The starting design is a 122-residue nanobody modelled against YoeB, a putative mRNA interferase from the Bacteroidota/Chlorobiota group.

Target: MYEVIPTKQALEDIESFRRAGDKASLKKIYALIEELYEHPYTGTGKPEPLKDNWSGYWSRRINKKDRLIYAVEEERVIVTVVQAKEHYGDK

Starting nanobody: AVQLQASGGGFVQPGGSLRLSCAASGFTGRLLYMGWFRQAPGKEREFVSYIIWWGGQAYYEDSVKGRFTISRDNSKNTVYLQMNSLRAEDTATYYCAAEIYDTVTGDIYDYWGQGTQVTVSS

In silico complex, binder last:
């Protein structure tokens, strides 16, 4: 099984959904995280490898606008969730 | 059934210390948050502190920063609140709260403990 850990940005993104009362997005996020423990490359939310500036990262859809972005370190058996909300101008 | 079992309240003089604990049990899934709220007679319930279970990041109400420390024991699903330098205005009923993602239903639920009284008086 993979260890799944968040960055500070990912935690802030998730908290913003809570503050907004967006329960649907929160439920989707945690359902996706449950899948990442077991199968980070397959499952719901249309898993896709990212290109260009995000090469080496994967995405899963949370809602119409936002995606869960993560990296998989196979040698360490670690998934790092780096963000859960669309951001302009940063990273 | 989900239960939040809180303990550690009591009577203490100003400047004293208390340690609250709260254990969550009877759930399927993952803790999202655990934390503490308080309510004094005639006042609205107010946020005190919580900890995000995933990663352990802690948050505090401004009036308790530097005096209160929240921590967790991940293996026991237990949150602690170390309260130091207690003041009369900290007198309240302290409620443990948790948010849990239920992996069977796929839903998020909020739970509250019964509350424990903290009284700070000379």
């Amino acid at each position: 099984m993979y260890e799944v850990i968040p960055t500070k940005q990912a935690l802030e993104d998730i908290e913003s959904f809570r503050r907004a009362g967006d329960k649907a997005s929160l439920k989707k996020i945690y359902a996706l995280i449950e899948e990442l423990y077991e199968h980070p490359y397959t499952g719901t939310g249309k898993p896709e490898p990212l290109k260009d500036n995000w090469s080496g990262y994967w995405s899963r859809r949370i809602n119409k606008k936002d995606r869960l972005i993560y990296a998989v370190e196979e040698e360490r058996v670690i998934v790092t969730v780096v963000q859960a909300k669309e951001h302009y101008g940063d990273k | 059934a989900v239960q939040l079992q809180a303990s550690g309240g009591g009577f203490v003089q100003p400047g004293g210390s208390l340690r609250l604990s709260c254990a969550a049990s009877g759930f399927t899934g993952r803790l999202l948050y655990m934390g503490w709220f308080r309510q004094a007679p005639g006042k609205e319930r107010e946020f005190v502190s919580y900890i995000i279970w995933w990663g352990g990041q802690a948050y505090y109400e401004d009036s308790v920063k530097g005096r209160f420390t929240i921590s967790r024991d991940n293996s026991k699903n237990t949150v602690y609140l170390q309260m130091n330098s207690l003041r009369a205005e900290d007198t309240a009923t302290y409620y443990c709260a948790a948010e849990i993602y239920d992996t069977v239903t796929g839903d998020i639920y909020d739970y509250w403990g019964q509350g424990t009284q903290v009284t700070v008086s000379s």

Numbering is sequential along each chain, not by an antibody scheme. The nanobody sits mainly on the target's helices. CDR1 meets target R18, Y30, E34 and Y37, while CDR3 meets target R18, L26, K27, Y30 and E34. CDR2 touches target E15 and a hydrophobic patch between helices and strands. Every structure and binding outcome here is computed, not measured. Each candidate is compared with its parent, the best design so far, and only improvements are carried forward.

## Candidate 1

Problem: Binder Y101 rests on target Y30, and binder D107 forms a salt bridge with target K27. What does Y101R+D107K do?

Solution: It is predicted to bind much worse, and no reliable pose emerges. Repulsion from target K27 is plausible, but the two changes cannot be separated.

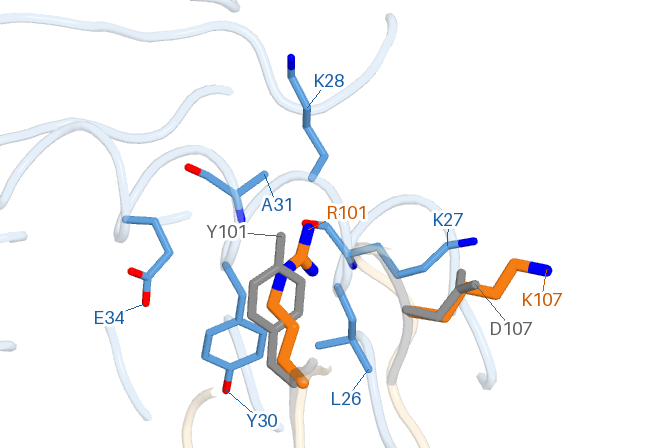
Y101R+D107K laid onto the parent's pose near target K27 and Y30, with old side chains gray, new ones orange and target residues blue. Each close-up shows one of several predicted models, with close polar atoms joined by dashes; only those that persist from model to model count as bonds in the text.

## Candidate 2

Problem: Binder W54 covers target V4, I5, P6, I14, I33 and V81 and hydrogen-bonds to the V4 backbone. How does W54Q fare?

Solution: It is computed to be unfavorable. Its placement is uncertain, but a smaller, polar glutamine probably cannot cover this hydrophobic patch.

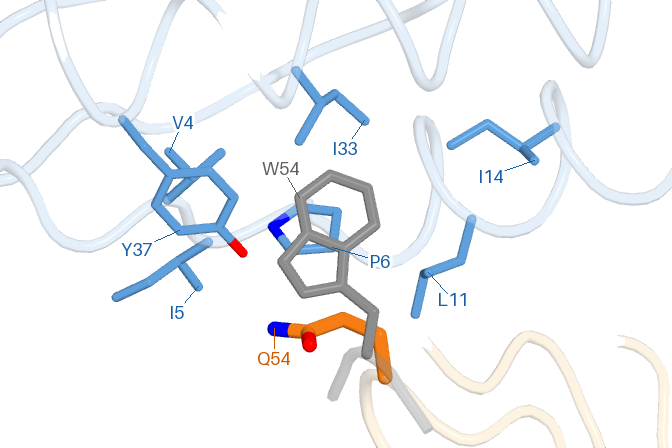
W54Q beside target V4, P6, I14 and I33.

## Candidate 3

Problem: Binder Y33 lies against target R18. What follows from Y33V?

Solution: It is predicted to bind better and becomes the parent. Valine only grazes target R18, so the contacts do not explain the gain, though removing the ring may ease crowding.

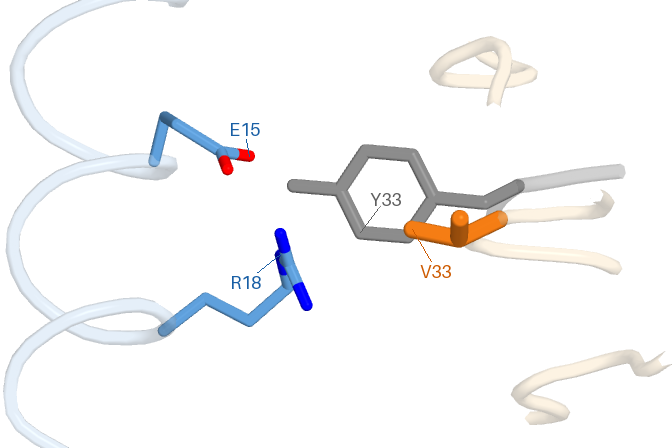
Y33V near target E15 and R18.

## Candidate 4

Problem: Binder D107 pairs its negative charge with target K27. What happens with D107W?

Solution: The change is predicted to be very damaging, with no dependable pose. Tryptophan cannot form the salt bridge, and its bulk may be hard to accommodate.

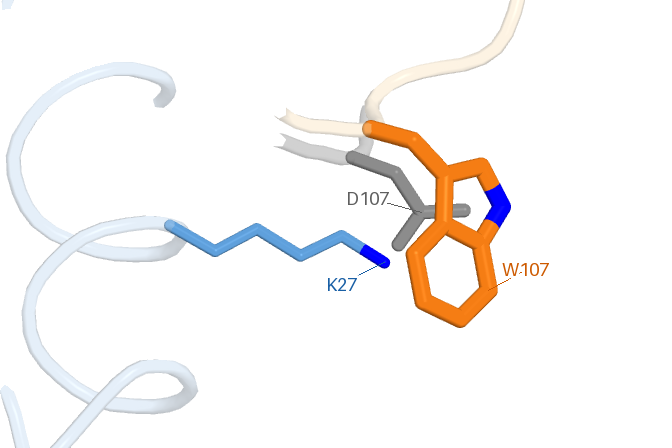
D107W beside target K27.

## Candidate 5

Problem: Binder I108, in CDR3, touches target L26 and K27. How does I108Y compare?

Solution: It is predicted to bind worse. Tyrosine keeps both neighbors and also reaches target K23, so the contacts offer no clear cause. Compact isoleucine may simply fit the helix better.

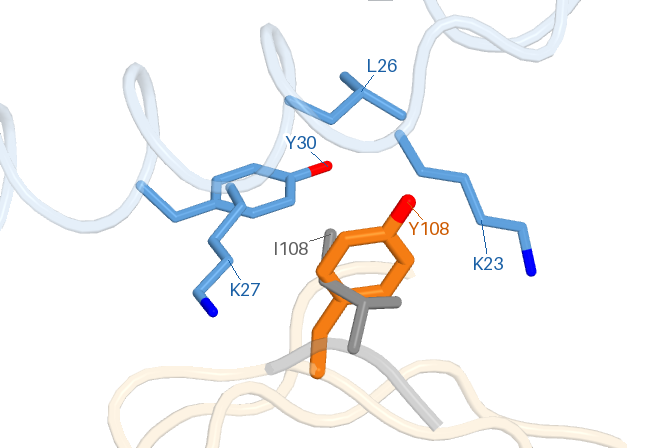
I108Y among target K23, L26 and K27.

## Candidate 6

Problem: D107Y puts a phenol where the binder's aspartate meets target K27. What is the effect?

Solution: It is computed to be strongly unfavorable, and the binder cannot be placed reliably. A neutral hydroxyl is probably a poor substitute for a carboxylate facing lysine.

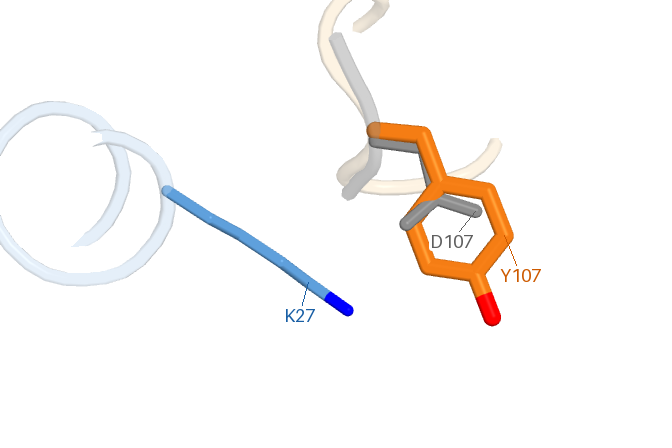
D107Y next to target K27.

## Candidate 7

Problem: Binder W54 covers the target's hydrophobic patch, and binder Y101 meets target Y30. What comes of W54F+Y101T?

Solution: It is predicted to bind far worse and has no trustworthy pose. Both side chains shrink, so lost packing at either site could be responsible.

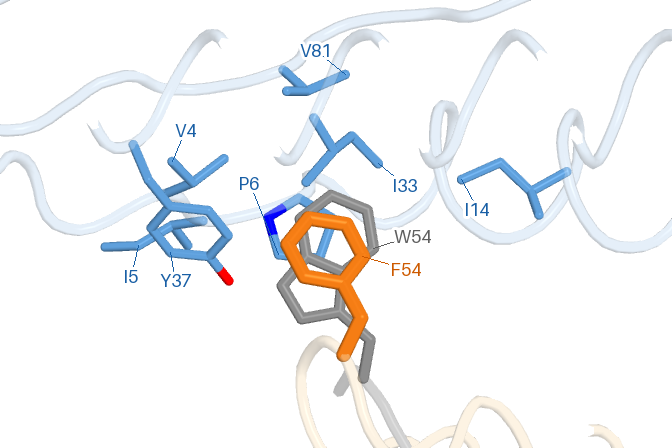
W54F near target V4, P6, I33 and V81.

## Candidate 8

Problem: Binder Y59, in CDR2, just brushes target E15, while binder Y101 leans on target Y30. How does Y59L+Y101F do?

Solution: It is predicted to be tolerated, without a gain, so the parent stays. Leucine makes no lasting contact, phenylalanine touches target Y30 and A31, and binder E99 gains a salt bridge to target K23. The hydroxyl of binder Y101 appears dispensable.

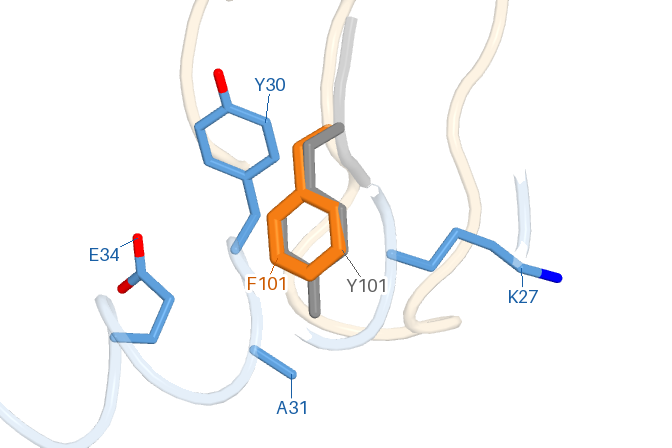
Y101F beside target Y30 and A31.

## Candidate 9

Problem: Binder L32, in CDR1, also touches target Y30. What does L32N bring?

Solution: It is computed to be unfavorable. Asparagine still meets target Y30, which gains a hydrogen bond from binder E99 and contact with binder I108. The aromatic ring likely prefers a nonpolar neighbor to an amide that must shed water.

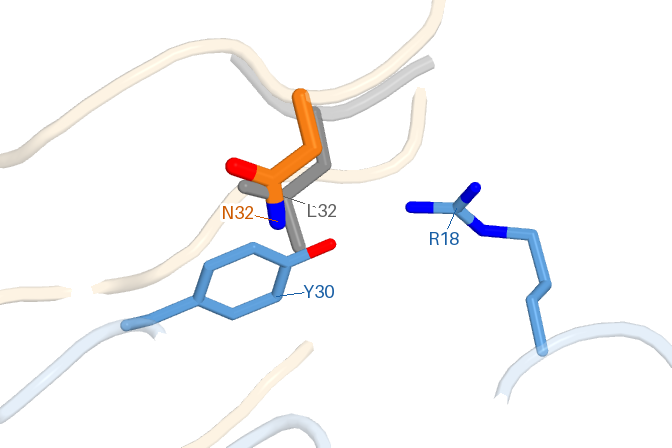
L32N near target R18 and Y30.

## Candidate 10

Problem: Binder I52, in CDR2, sits against target E15. What is the result of I52R?

Solution: It is predicted to be severely damaging, and no convincing pose is found. Although arginine could pair with glutamate, it may be too long here or be repelled by target R18.

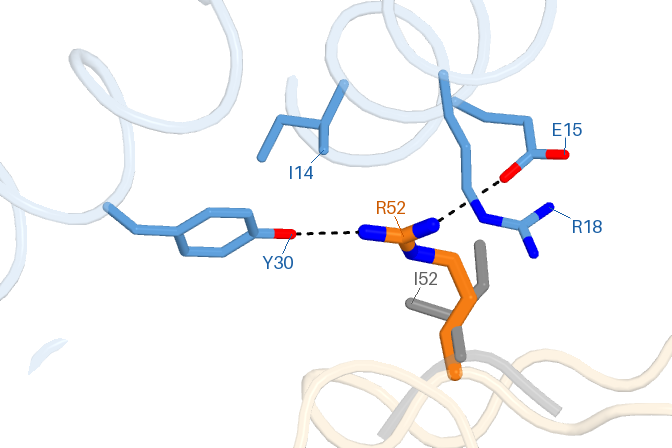
I52R near target E15 and R18.

## Candidate 11

Problem: Binder Y50 hydrogen-bonds to target E15, and binder D107 pairs with target K27. Where does Y50D+D107N stand?

Solution: It is predicted to bind worse. The new aspartate forms a salt bridge with target R18, while asparagine hydrogen-bonds to target K27. These apparently do not repay the lost tyrosine contacts and original charge pair, though neither change is isolated.

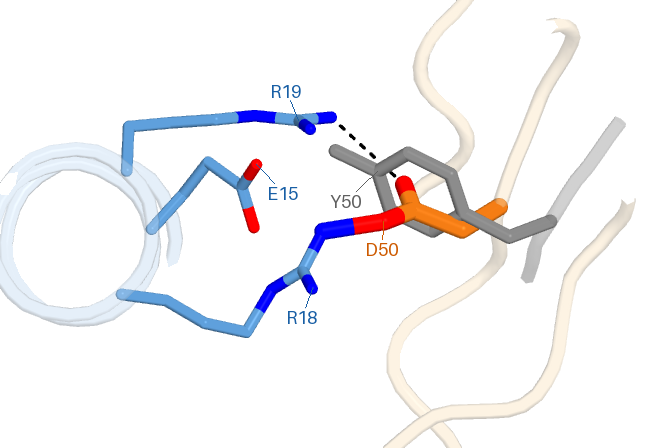
Y50D among target E15, R18 and R19.

## Candidate 12

Problem: I52Q replaces the binder isoleucine touching target E15 with a neutral amide. How does it fare?

Solution: It is predicted to be advantageous and joins Y33V in the parent. Glutamine lies against target L11 and hydrogen-bonds to its backbone, while binder D107 loses packing against target K27. The new bond, made without adding charge, probably explains the gain.

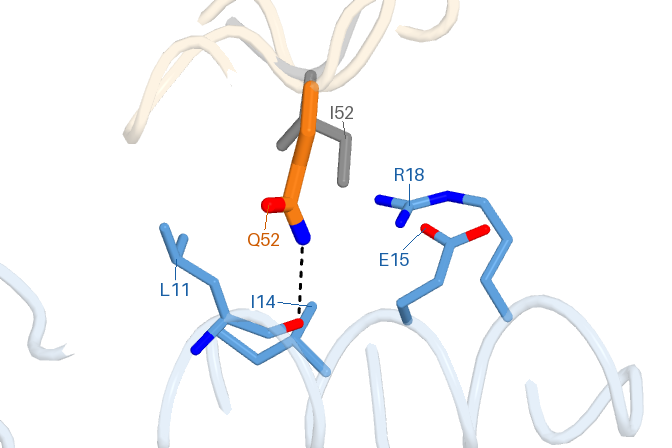
I52Q beside target L11 and E15.

## Candidate 13

Problem: Binder Q52 now bonds to the backbone of target L11, and binder Y101 contacts target Y30. What does Q52I+Y101R do?

Solution: It is computed to be highly unfavorable. Isoleucine only skims target L11 and E15, arginine stays on target Y30, and binder T103 leaves target E34. Losing the backbone bond likely contributes, and losing the aromatic ring may add to the cost.

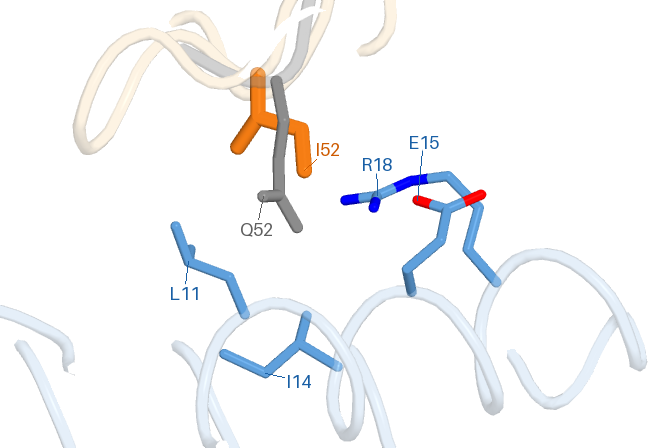
Q52I near target L11 and E15.

## Candidate 14

Problem: Binder Y101 sets its ring against target Y30. What about Y101K alone?

Solution: It is predicted to bind worse. Lysine touches target Y30 and forms a salt bridge with target E34. Binder Q52 gains a hydrogen bond to target E15 and binder D110 a salt bridge to target K23, but binder R30 and T103 lose packing on target Y37 and E34, respectively. Packing seems worth more here than added charge pairs.

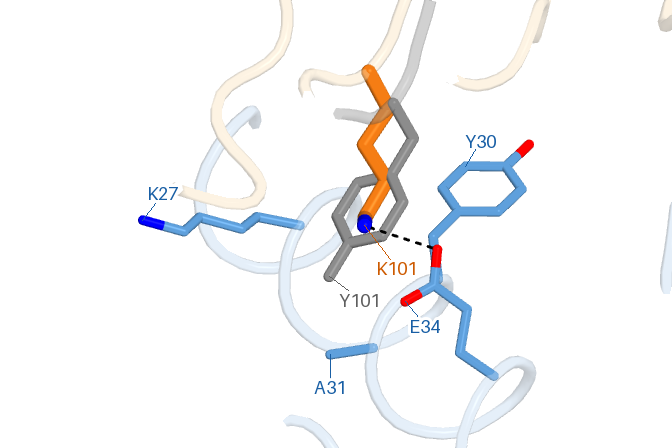
Y101K beside target Y30 and E34.

## Candidate 15

Problem: Binder G55, in CDR2, lightly touches target P6 and L11. What follows from G55F?

Solution: It is predicted to be very damaging. Phenylalanine meets target P6, but binder Q52 loses its backbone bond and binder W54 parts from target I14 and V81. The added bulk probably displaces the loop.

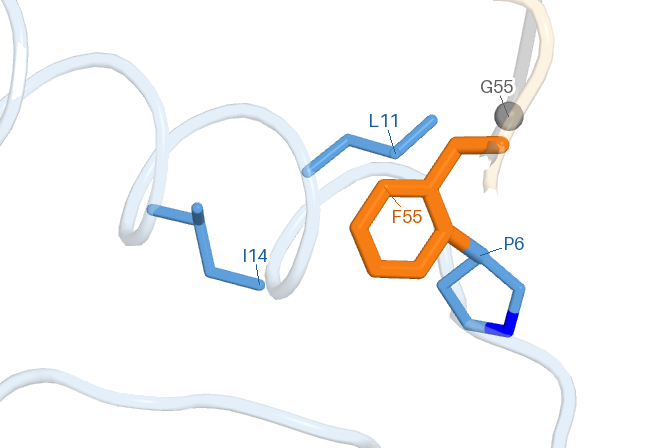
G55F near target P6, L11 and I14.

## Candidate 16

Problem: Binder L32 rests on target Y30, and binder D110, in CDR3, scarcely reaches target K23. How does L32I+D110E compare?

Solution: It is predicted to bind much better, and both changes enter the parent. Isoleucine stays on target Y30, while glutamate has no stable target contact. Binder R30 now also touches target Y30, and binder Y50 gains packing and a hydrogen bond with target R18. The loops may settle more snugly, but neither change can take sole credit.

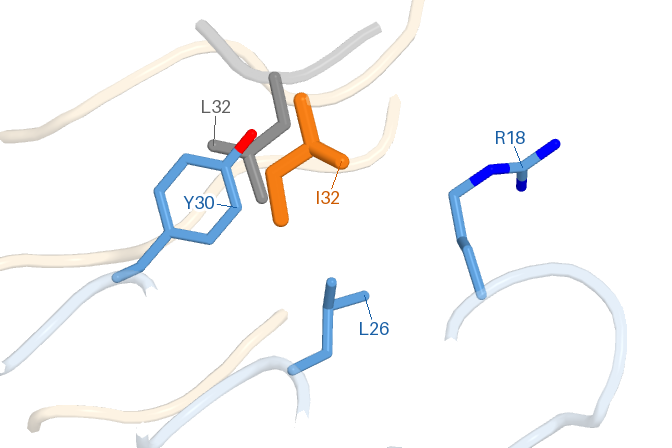
L32I near target R18, L26 and Y30.

## Candidate 17

Problem: Binder W54 now spans target V4, I5, P6, L11, I14, I33 and V81. What does W54V do?

Solution: It is computed to be strongly unfavorable. Valine reaches only target P6, binder R30 leaves target Y30, and binder Y50 loses hydrogen bonds to target R18 and R19. The patch seems to need size as well as hydrophobicity.

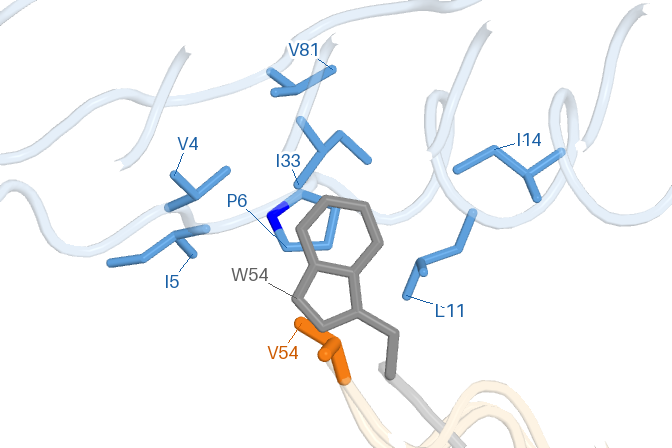
W54V with target P6, L11, I14 and V81.

## Candidate 18

Problem: Binder Y50 hydrogen-bonds to target E15, R18 and R19, and binder W54 covers the hydrophobic patch. What comes of Y50E+W54L?

Solution: It is predicted to be damaging. Glutamate forms a salt bridge with target R18 but lies near the negative target E15. Leucine touches only target P6 and L11, and binder Q52 loses packing on that L11. Repulsion and reduced coverage may both matter.

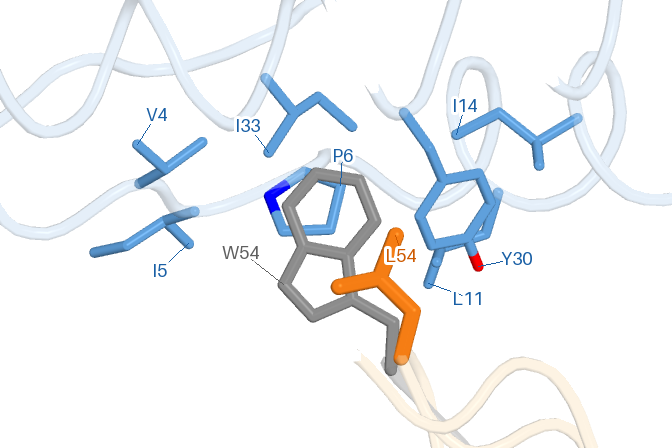
W54L beside target P6, L11 and I14.

## Candidate 19

Problem: Binder W54 lies across the hydrophobic patch, and binder Y101 touches target Y30 and A31. How does W54F+Y101K fare?

Solution: It is predicted to bind far worse, and its pose is unresolved. Y101K alone is unfavorable in an earlier parent, and the smaller ring at binder position 54 may compound that loss.

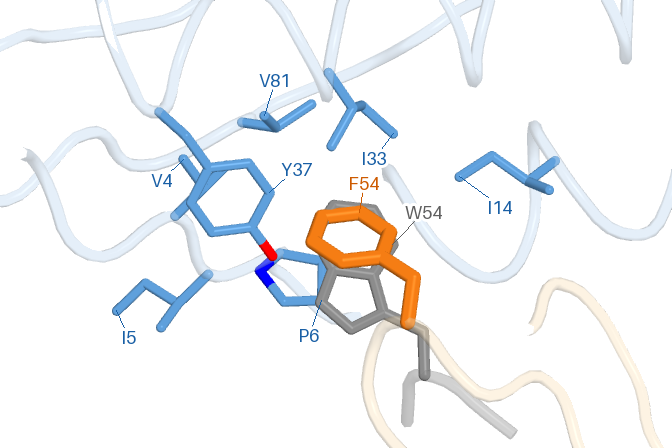
W54F near target V4, P6, I14 and I33.

## What the predictions favor

The best design carries L32I+Y33V+I52Q+D110E and is predicted to bind much better than the start, with a confidently modelled interface.

Its sequence: AVQLQASGGGFVQPGGSLRLSCAASGFTGRLIVMGWFRQAPGKEREFVSYIQWWGGQAYYEDSVKGRFTISRDNSKNTVYLQMNSLRAEDTATYYCAAEIYDTVTGDIYEYWGQGTQVTVSS

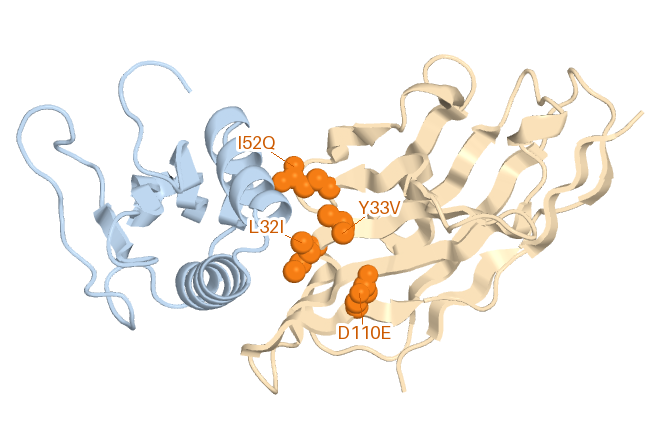
The whole final complex, with the target pale blue, the binder pale orange and the side chains that differ from the start as orange spheres.

In CDR2, the predictions favor a broad tryptophan at binder position 54 over the target's hydrophobic patch, with glycine beside it at 55. They also favor neutral hydrogen-bonding groups: binder Q52 for the backbone of target L11, and binder Y50 for the mixed charges of target E15, R18 and R19.

Around target Y30, they favor an aromatic ring at binder position 101 and a nonpolar side chain at 32. Compact binder V33 suits target R18, as binder I108 suits target L26 and K27. Salt bridges join binder R30, E99 and D107 to target E34, R18 and K27, respectively. Of these, only D107 is varied, and every candidate replacing it is predicted to bind worse.

The predictions argue against shrinking binder W54, adding bulk at 55 or 108, placing positive charge at 52 or 101, and giving up the acid at 107. On this surface they favor preserving aromatic packing over trading it for a new salt bridge.